# Recognition of an Enterococcus KTSC domain-containing protein by an antibody Fv

The target, a KTSC domain-containing protein from Enterococcus: MRMTPVKSSFLSAFGYDRDSKELCVVFPSGAYTHSGVPQNIYEGLSTAQSKDFFYRRHIAQYPIRKEN

The starting antibody Fv: VH: QVQLQQSGTELVMPGASVKMSCKASGYTFTDYFIHWVKQRPGQGLEWIGSIYPGDGDISHNEKFKGKATLTVDESSSTAYMQLSSLTSEDSAVYFCSRSDRDTLVLDYWGQGTSVTVSS VL: DIVLTQSPAILSVSPGERVSFSCRASQNIIMFLHWYQQRTNESPRLIIKYISKLESGIPSRFSGSGSGTDFTLSINSVESEDIADYYCQQDSRFPFTFGGGTKLELK

This is the structural model for those sequences.
Amino acid sequence: MRMTPVKSSFLSAFGYDRDSKELCVVFPSGAYTHSGVPQNIYEGLSTAQSKDFFYRRHIAQYPIRKEN
Amino acid sequence: QVQLQQSGTELVMPGASVKMSCKASGYTFTDYFIHWVKQRPGQGLEWIGSIYPGDGDISHNEKFKGKATLTVDESSSTAYMQLSSLTSEDSAVYFCSRSDRDTLVLDYWGQGTSVTVSS
Amino acid sequence: DIVLTQSPAILSVSPGERVSFSCRASQNIIMFLHWYQQRTNESPRLIIKYISKLESGIPSRFSGSGSGTDFTLSINSVESEDIADYYCQQDSRFPFTFGGGTKLELK
Repeated sequence: MRMTPVKSSFLSAFGYDRDSKELCVVFPSGAYTHSGVPQNIYEGLSTAQSKDFFYRRHIAQYPIRKEN
Repeated sequence: QVQLQQSGTELVMPGASVKMSCKASGYTFTDYFIHWVKQRPGQGLEWIGSIYPGDGDISHNEKFKGKATLTVDESSSTAYMQLSSLTSEDSAVYFCSRSDRDTLVLDYWGQGTSVTVSS
Repeated sequence: DIVLTQSPAILSVSPGERVSFSCRASQNIIMFLHWYQQRTNESPRLIIKYISKLESGIPSRFSGSGSGTDFTLSINSVESEDIADYYCQQDSRFPFTFGGGTKLELK
């Protein structure tokens, strides 16, 4: 999974695995993975002007786990 | 200075409806969400839902779907909540609060509107 | 829905004592945990956002810590003006939810 750096208030990086439909996001508290994320939602995040807003609006509701 | 001024106390009969207001000042009304929160006497806080005046987008707690209707009037910078089919379970203080579009943190609160549904 | 469990229900302390308020989430809420103070007959007031960020105008005796599912609000030296109910709240997922609250009272 390739990680893309982000300049935002909370989200520092994200990456997506098209086959597993898993989106990894990195916050100051650590890395987290959302499951069941459609590719068009990932593409929306990658092009959003405010990635923090896009995350909270469209991604935060998908099932989540913390990465070790 | 940011202020949310809520309408006054309501004493209502069971089965009626009530519509309360939350007038915003000191900031650009269409740039922030308005949230509504219920507090029953001696109990905690319960999120009802939110509305974004800029586009009319509504999110709500499923528990209050059909009970609470959220609207805004941009010209008066006022948000409204209507409660329908009132029962004693609806007797509470209802707060409005605002949040930044990006952070969603409830940083300013109205003074609350007390609703009492008579027995 | 994410359940926030606050404990204890009541804290009784003397002025100048350190107190801690516990909030536990039923699921991981990342950093989306905020704390509110509510004095008698007043609205809630934001005191801490994102676990540990002190809101402007809030005394430095207040602090927050925790991660994931376990969170703590602390007051390092309680003053009489701190007598209030304290609530944690999450906005990681809809619906937003609050804990049941902890009442702080003086002995």

The site combined a helical stretch bearing Phe53, Tyr55, Arg56 and Arg57 with the strand residues Phe27, Tyr32 and Ile64, while loops supplied Phe10, Pro28, Ser50, Ala60 and Gln61. Target residues carry no prefix here. Antibody residues are marked H: for the heavy chain or L: for the light chain, and are numbered sequentially along each.

All structures were computed, and each verdict rested on a prediction of the interface, with no affinity measured. A script chose the mutations and applied them to the best design so far, called the parent.

1. L:Arg93, in CDR-L3, rested against Gln61 and was changed to Phe. Grafting this mutation onto the parent loosened its predicted grip on the target. The complex could not be modelled with confidence, so the ring's contacts were unknown. An aromatic group may have been a poor substitute for a flexible, polar side chain beside the amide of Gln61. The parent was retained.

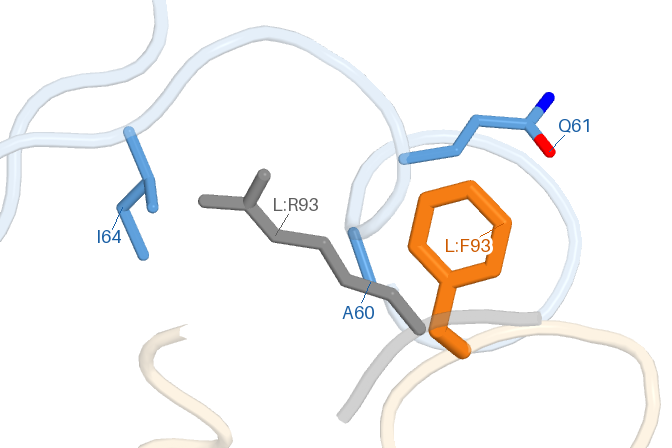
L:Arg93 to Phe, with the old side chain in gray, the new one in orange, and the target's Ala60, Gln61 and Ile64 in blue. These views use one predicted model apiece and draw its polar contacts as dashes; the text counts only contacts that most of the models share.

2. L:Ile30 to Thr altered a CDR-L1 residue that lay against Phe27, Tyr32 and Ile64. Weaker binding was computed for this design, and it was set aside. No reliable pose emerged. Threonine keeps the branched shape of isoleucine but is smaller and carries a hydroxyl, so it probably covered this hydrophobic patch less well.

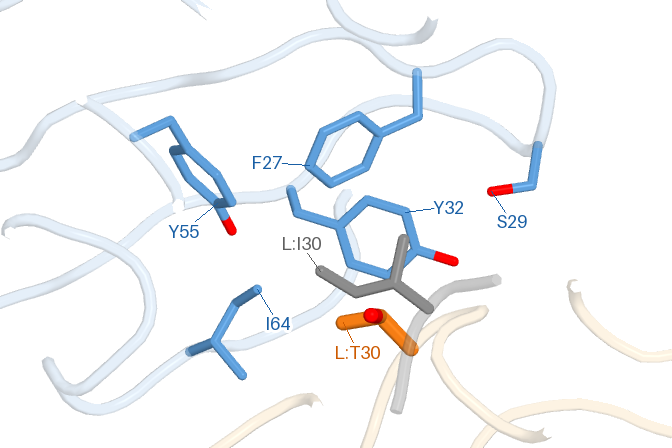
L:Ile30 to Thr, shown with the target's Phe27, Tyr32, Tyr55 and Ile64.

3. H:Ser59, in CDR-H2, had no consistent contact with the target and was replaced by Ile. Compared with the parent, the design was predicted to have much higher affinity, and it became the new parent. H:Ile59 packed against Phe53 and Arg57. Elsewhere, H:Asp102 gained a backbone hydrogen bond to Arg56, H:Thr103 met Phe10, and L:Phe94 met Phe53. The larger, nonpolar side chain probably reached a ring and an arginine stem that serine had left uncovered, and may have settled the neighbouring loops as well.

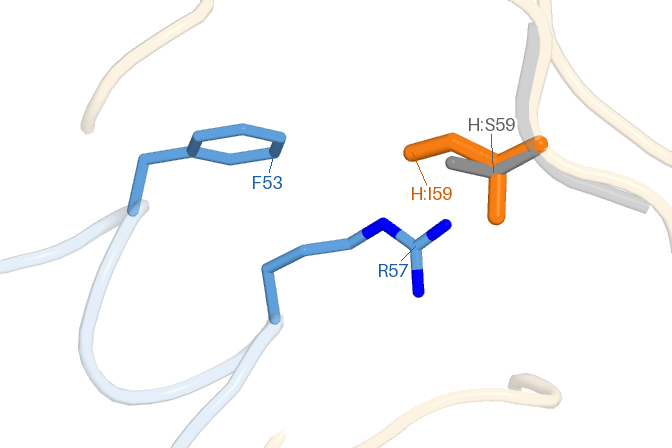
H:Ser59 to Ile beside the target's Phe53 and Arg57, with the old binder laid onto the new pose.

4. Three mutations came together: H:Arg101 to Ser, L:Ile30 to Thr and L:Phe94 to Asp. In the parent, H:Arg101 of CDR-H3 grazed Phe53, L:Ile30 touched Phe27, Tyr32, Tyr55 and Ile64, and L:Phe94 of CDR-L3 lay against Phe53, Arg56 and Arg57. When it came to this combination, predicted binding got far worse, and the parent stood. The model gave no trustworthy arrangement of the partners. Loss of nonpolar surface at two patches was a plausible cause, but the blame could not be apportioned, although L:Ile30 to Thr had already been unfavorable alone.

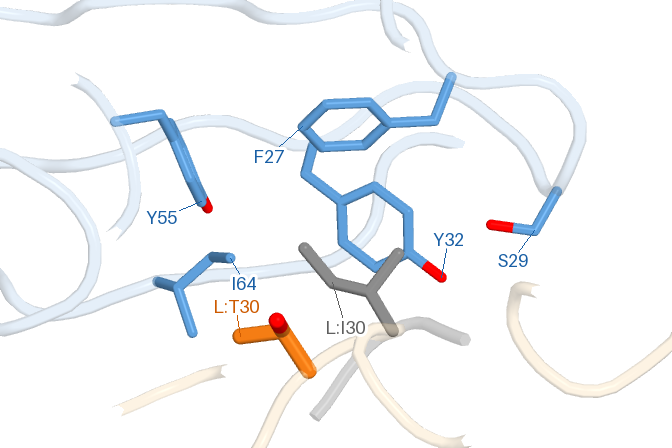
L:Ile30 to Thr, one of the three mutations, with the target's Phe27, Tyr32, Tyr55 and Ile64.

5. L:Phe32, in CDR-L1, sat among Phe10, Phe27 and Arg56 and was changed to Leu. The mutation rendered the antibody a far less potent binder in the prediction and was dropped. Leucine kept only the contact with Phe10. H:Thr103 shifted from Phe10 to Ser9, L:Tyr50 lost Phe10, and H:Ile59 lost Arg57. Hydrophobicity alone seemed insufficient here: a broad, flat ring can meet both aromatic neighbours and an arginine in a way that a branched aliphatic group cannot.

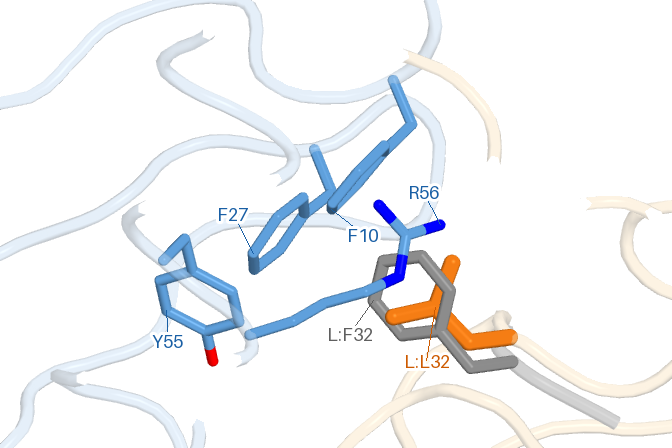
L:Phe32 to Leu, shown with the target's Phe10, Phe27, Tyr55 and Arg56.

6. L:Met31 to Phe changed the adjacent CDR-L1 residue, which touched Phe10, Phe27 and Pro28. In the presence of this mutation, modelled binding appeared diminished, so methionine stayed. The ring reached the same partners, but L:Ile30 lost Tyr55 and L:Phe32 lost Phe27. The rigid side chain may have displaced its neighbours where flexible methionine had fitted around them.

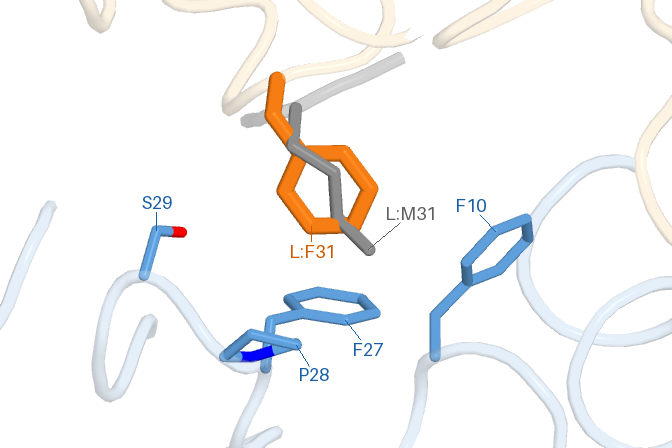
L:Met31 to Phe, with the target's Phe10, Phe27, Pro28 and Ser29.

7. L:Phe32 to Glu replaced the ring that met Phe10, Phe27 and Arg56 with an acidic side chain. Introducing it into the parent greatly loosened the predicted grip, and it was not kept. No dependable pose was obtained. Although glutamate could in principle pair with Arg56, any such benefit was probably outweighed by losing the ring and placing a charge beside two phenylalanines.

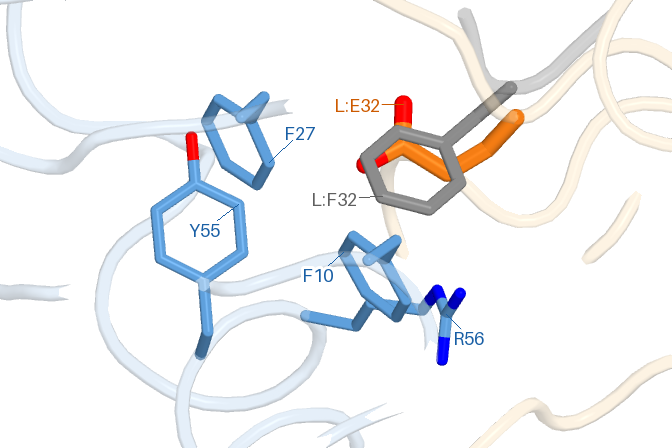
L:Phe32 to Glu, with the target's Phe10, Phe27, Tyr55 and Arg56.

8. L:Arg93, which in this parent lay against Ala60, was changed to Gln. The computation gave tighter binding, and the mutation was carried forward. L:Gln93 formed a hydrogen bond to the backbone of Ala60 and packed against Gln61. A neutral amide apparently suited this loop, with its available backbone groups, better than either the long, charged arginine or the phenylalanine tried earlier.

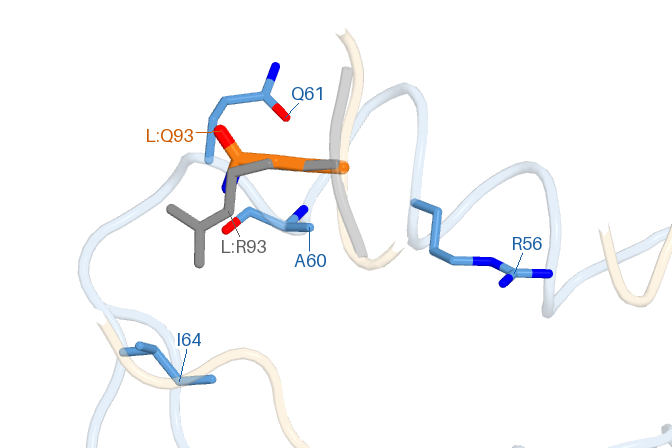
L:Arg93 to Gln, shown with the target's Arg56, Ala60, Gln61 and Ile64.

9. L:Asp91, in CDR-L3, formed a salt bridge with Arg56 and was replaced by Ser. Relative to the parent, the mutation was predicted to leave affinity about the same, and aspartate was retained. Serine only brushed Arg56. The salt bridge therefore seemed to contribute little overall, perhaps because the attraction was offset by the cost of stripping water from the charges.

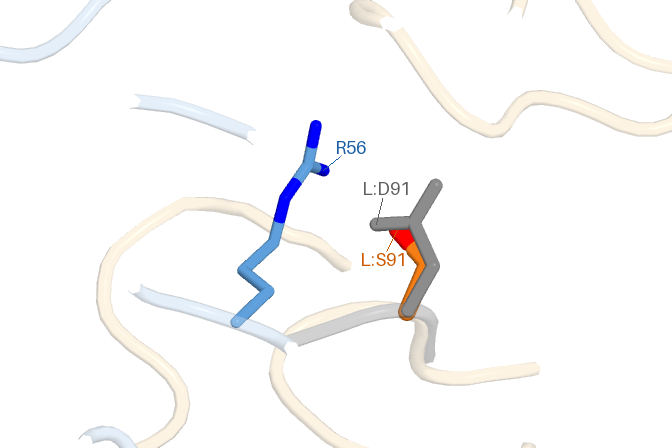
L:Asp91 to Ser, beside the target's Arg56.

10. L:Ser92 to Met altered a CDR-L3 residue in marginal contact with Arg56 and Ala60. For this mutation, predicted binding got better, and the design became the parent. Methionine packed against Ala60, while L:Gln93 gave up its packing against Gln61. As at H:59, exchanging a small polar group for a larger nonpolar one probably filled unused space at the interface.

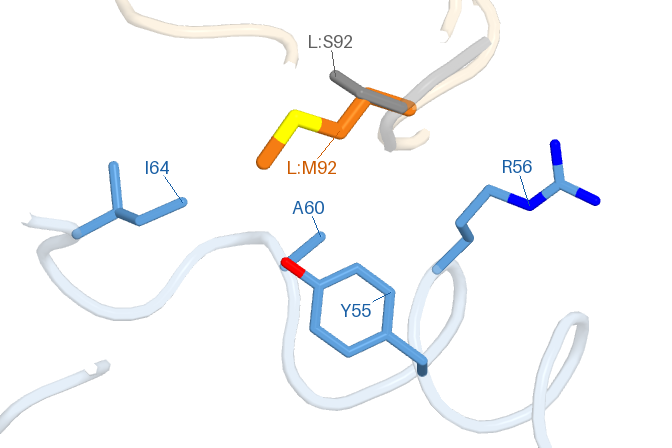
L:Ser92 to Met, with the target's Tyr55, Arg56, Ala60 and Ile64.

11. L:Asp91, still paired with Arg56, was changed to Gln. This made the antibody a less potent binder in the model, and the parent was kept. A hydrogen bond to Arg56 took the place of the salt bridge. Since serine had been tolerated, loss of charge alone was an unlikely explanation. The longer side chain may instead have crowded the space around Arg56.

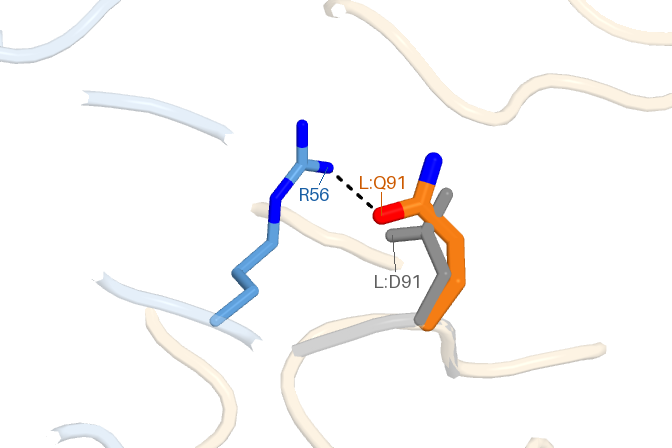
L:Asp91 to Gln, beside the target's Arg56.

12. This design combined L:Gln27 to Asn, L:Tyr50 to His and L:Asp91 to Ser. Beforehand, L:Gln27 of CDR-L1 skimmed Ala60 and Ile64, L:Tyr50 of CDR-L2 rested on Phe10, and L:Asp91 held its salt bridge to Arg56. With all three mutations present, computed binding appeared enhanced, and all were carried forward. L:Asn27 grazed Ile64, L:His50 kept a ring against Phe10, and L:Ser91 scarcely reached Arg56. L:Met92 gained Tyr55, whereas L:Met31 lost Phe27 and L:Gln93 lost its hydrogen bond to Ala60. These contacts did not clearly explain the gain, and no single mutation could be credited; L:Asp91 to Ser alone had been roughly neutral in an earlier parent.

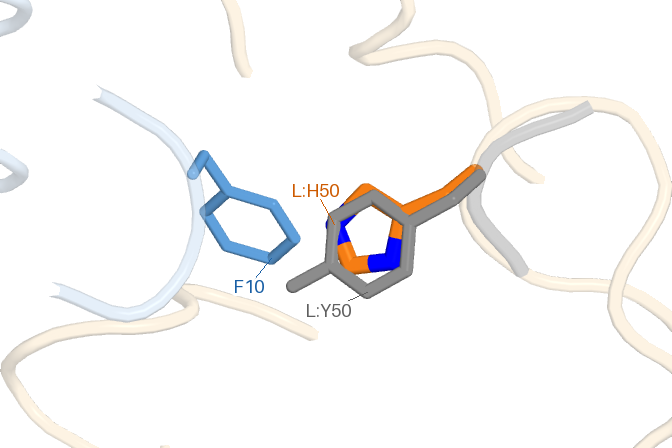
L:Tyr50 to His, one of the three mutations, with the target's Phe10.

13. L:Ser91, in only glancing contact with Arg56, was changed to Met. Grafting this mutation onto the parent weakened its predicted hold, and serine stayed. Methionine also made little contact with Arg56, although L:Gln93 recovered its hydrogen bond to the Ala60 backbone. The contacts offered no clear cause, but together with the glutamine result the outcome suggested that this position accommodated short side chains best.

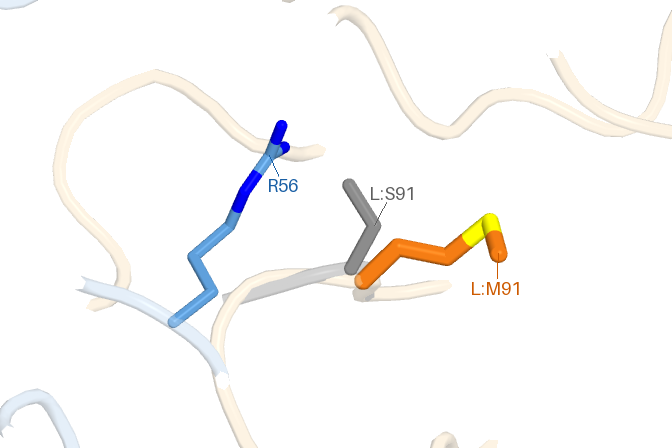
L:Ser91 to Met, beside the target's Arg56.

14. L:Phe32 to Leu was tried in the current parent, where the ring still touched Phe10, Phe27 and Arg56. Much weaker binding was computed, and the design was discarded. Leucine reached Phe10 and Arg56 but missed Phe27. L:Ser91 gained a backbone hydrogen bond to Arg56, while H:Ile59 lost Arg57 and L:Ile30 lost Tyr55. A large penalty in two different parents suggested that the ring helped to position both antibody chains on the site.

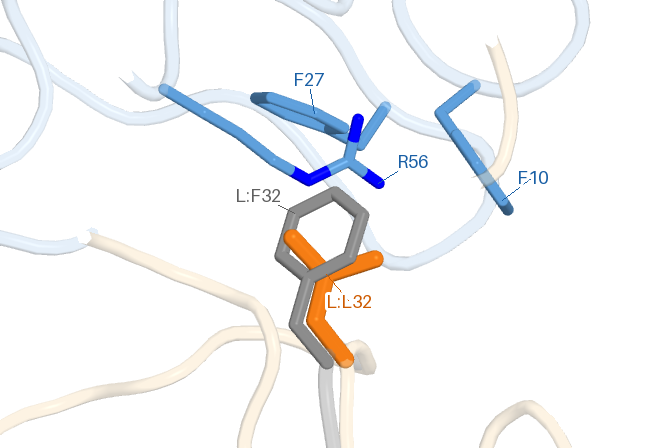
L:Phe32 to Leu, with the target's Phe10, Phe27 and Arg56.

15. H:Asp102, in CDR-H3, made a hydrogen bond to Ser50 and a backbone hydrogen bond to Arg56, and was replaced by Ile. Compared with the parent, the mutation was predicted to reduce affinity, and it was not adopted. The backbone bond survived, but the bond to Ser50 disappeared. This position probably called for a polar side chain, since that of isoleucine cannot form hydrogen bonds.

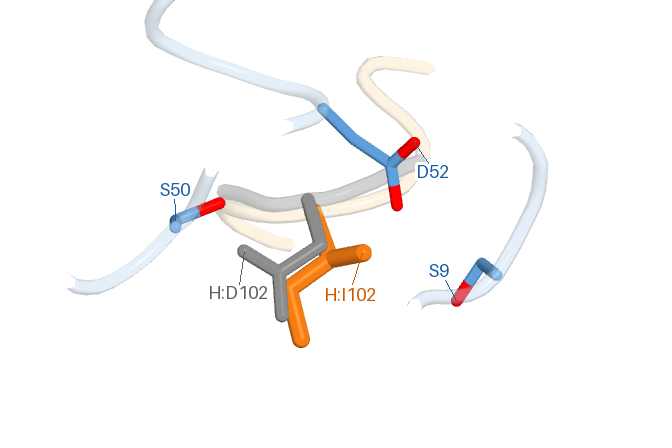
H:Asp102 to Ile, with the target's Ser9, Ser50 and Asp52.

Design 12 was the best overall. It differed from the start in carrying H:Ile59, L:Asn27, L:His50, L:Ser91, L:Met92 and L:Gln93. Its interface was modelled with confidence, and its predicted binding was far better than that of the starting Fv.

Its sequence: VH: QVQLQQSGTELVMPGASVKMSCKASGYTFTDYFIHWVKQRPGQGLEWIGSIYPGDGDIIHNEKFKGKATLTVDESSSTAYMQLSSLTSEDSAVYFCSRSDRDTLVLDYWGQGTSVTVSS VL: DIVLTQSPAILSVSPGERVSFSCRASNNIIMFLHWYQQRTNESPRLIIKHISKLESGIPSRFSGSGSGTDFTLSINSVESEDIADYYCQQSMQFPFTFGGGTKLELK

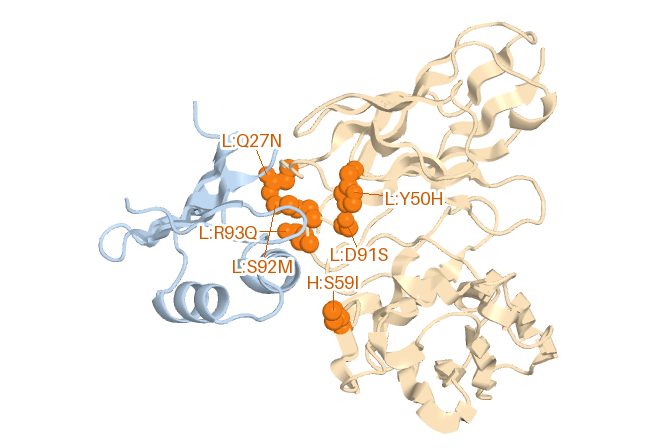
The final complex, with the target in pale blue, the binder in pale orange, and the side chains that differ from the start as orange spheres.

The predictions favored a binder that covered the target's aromatic residues with well-fitted nonpolar side chains. Around Phe10 and Phe27, this meant the ring of L:Phe32 with flexible L:Met31 beside it, while L:Ile30 covered Phe27, Tyr32, Tyr55 and Ile64. Over Phe53 and Arg57, it meant H:Ile59, the largest single gain, alongside L:Phe94, which was never mutated alone. L:Met92 extended the packing to Tyr55 and Ala60.

Polar side chains were favored at H:102, where aspartate bonded to Ser50, and at L:93, where glutamine faced the Ala60–Gln61 loop. Beside Arg56, a short residue at L:91 seemed to matter more than a salt bridge. The predictions argued against leucine or glutamate at L:32, a smaller polar residue at L:30, phenylalanine at L:31 or L:93, long side chains at L:91, and isoleucine at H:102.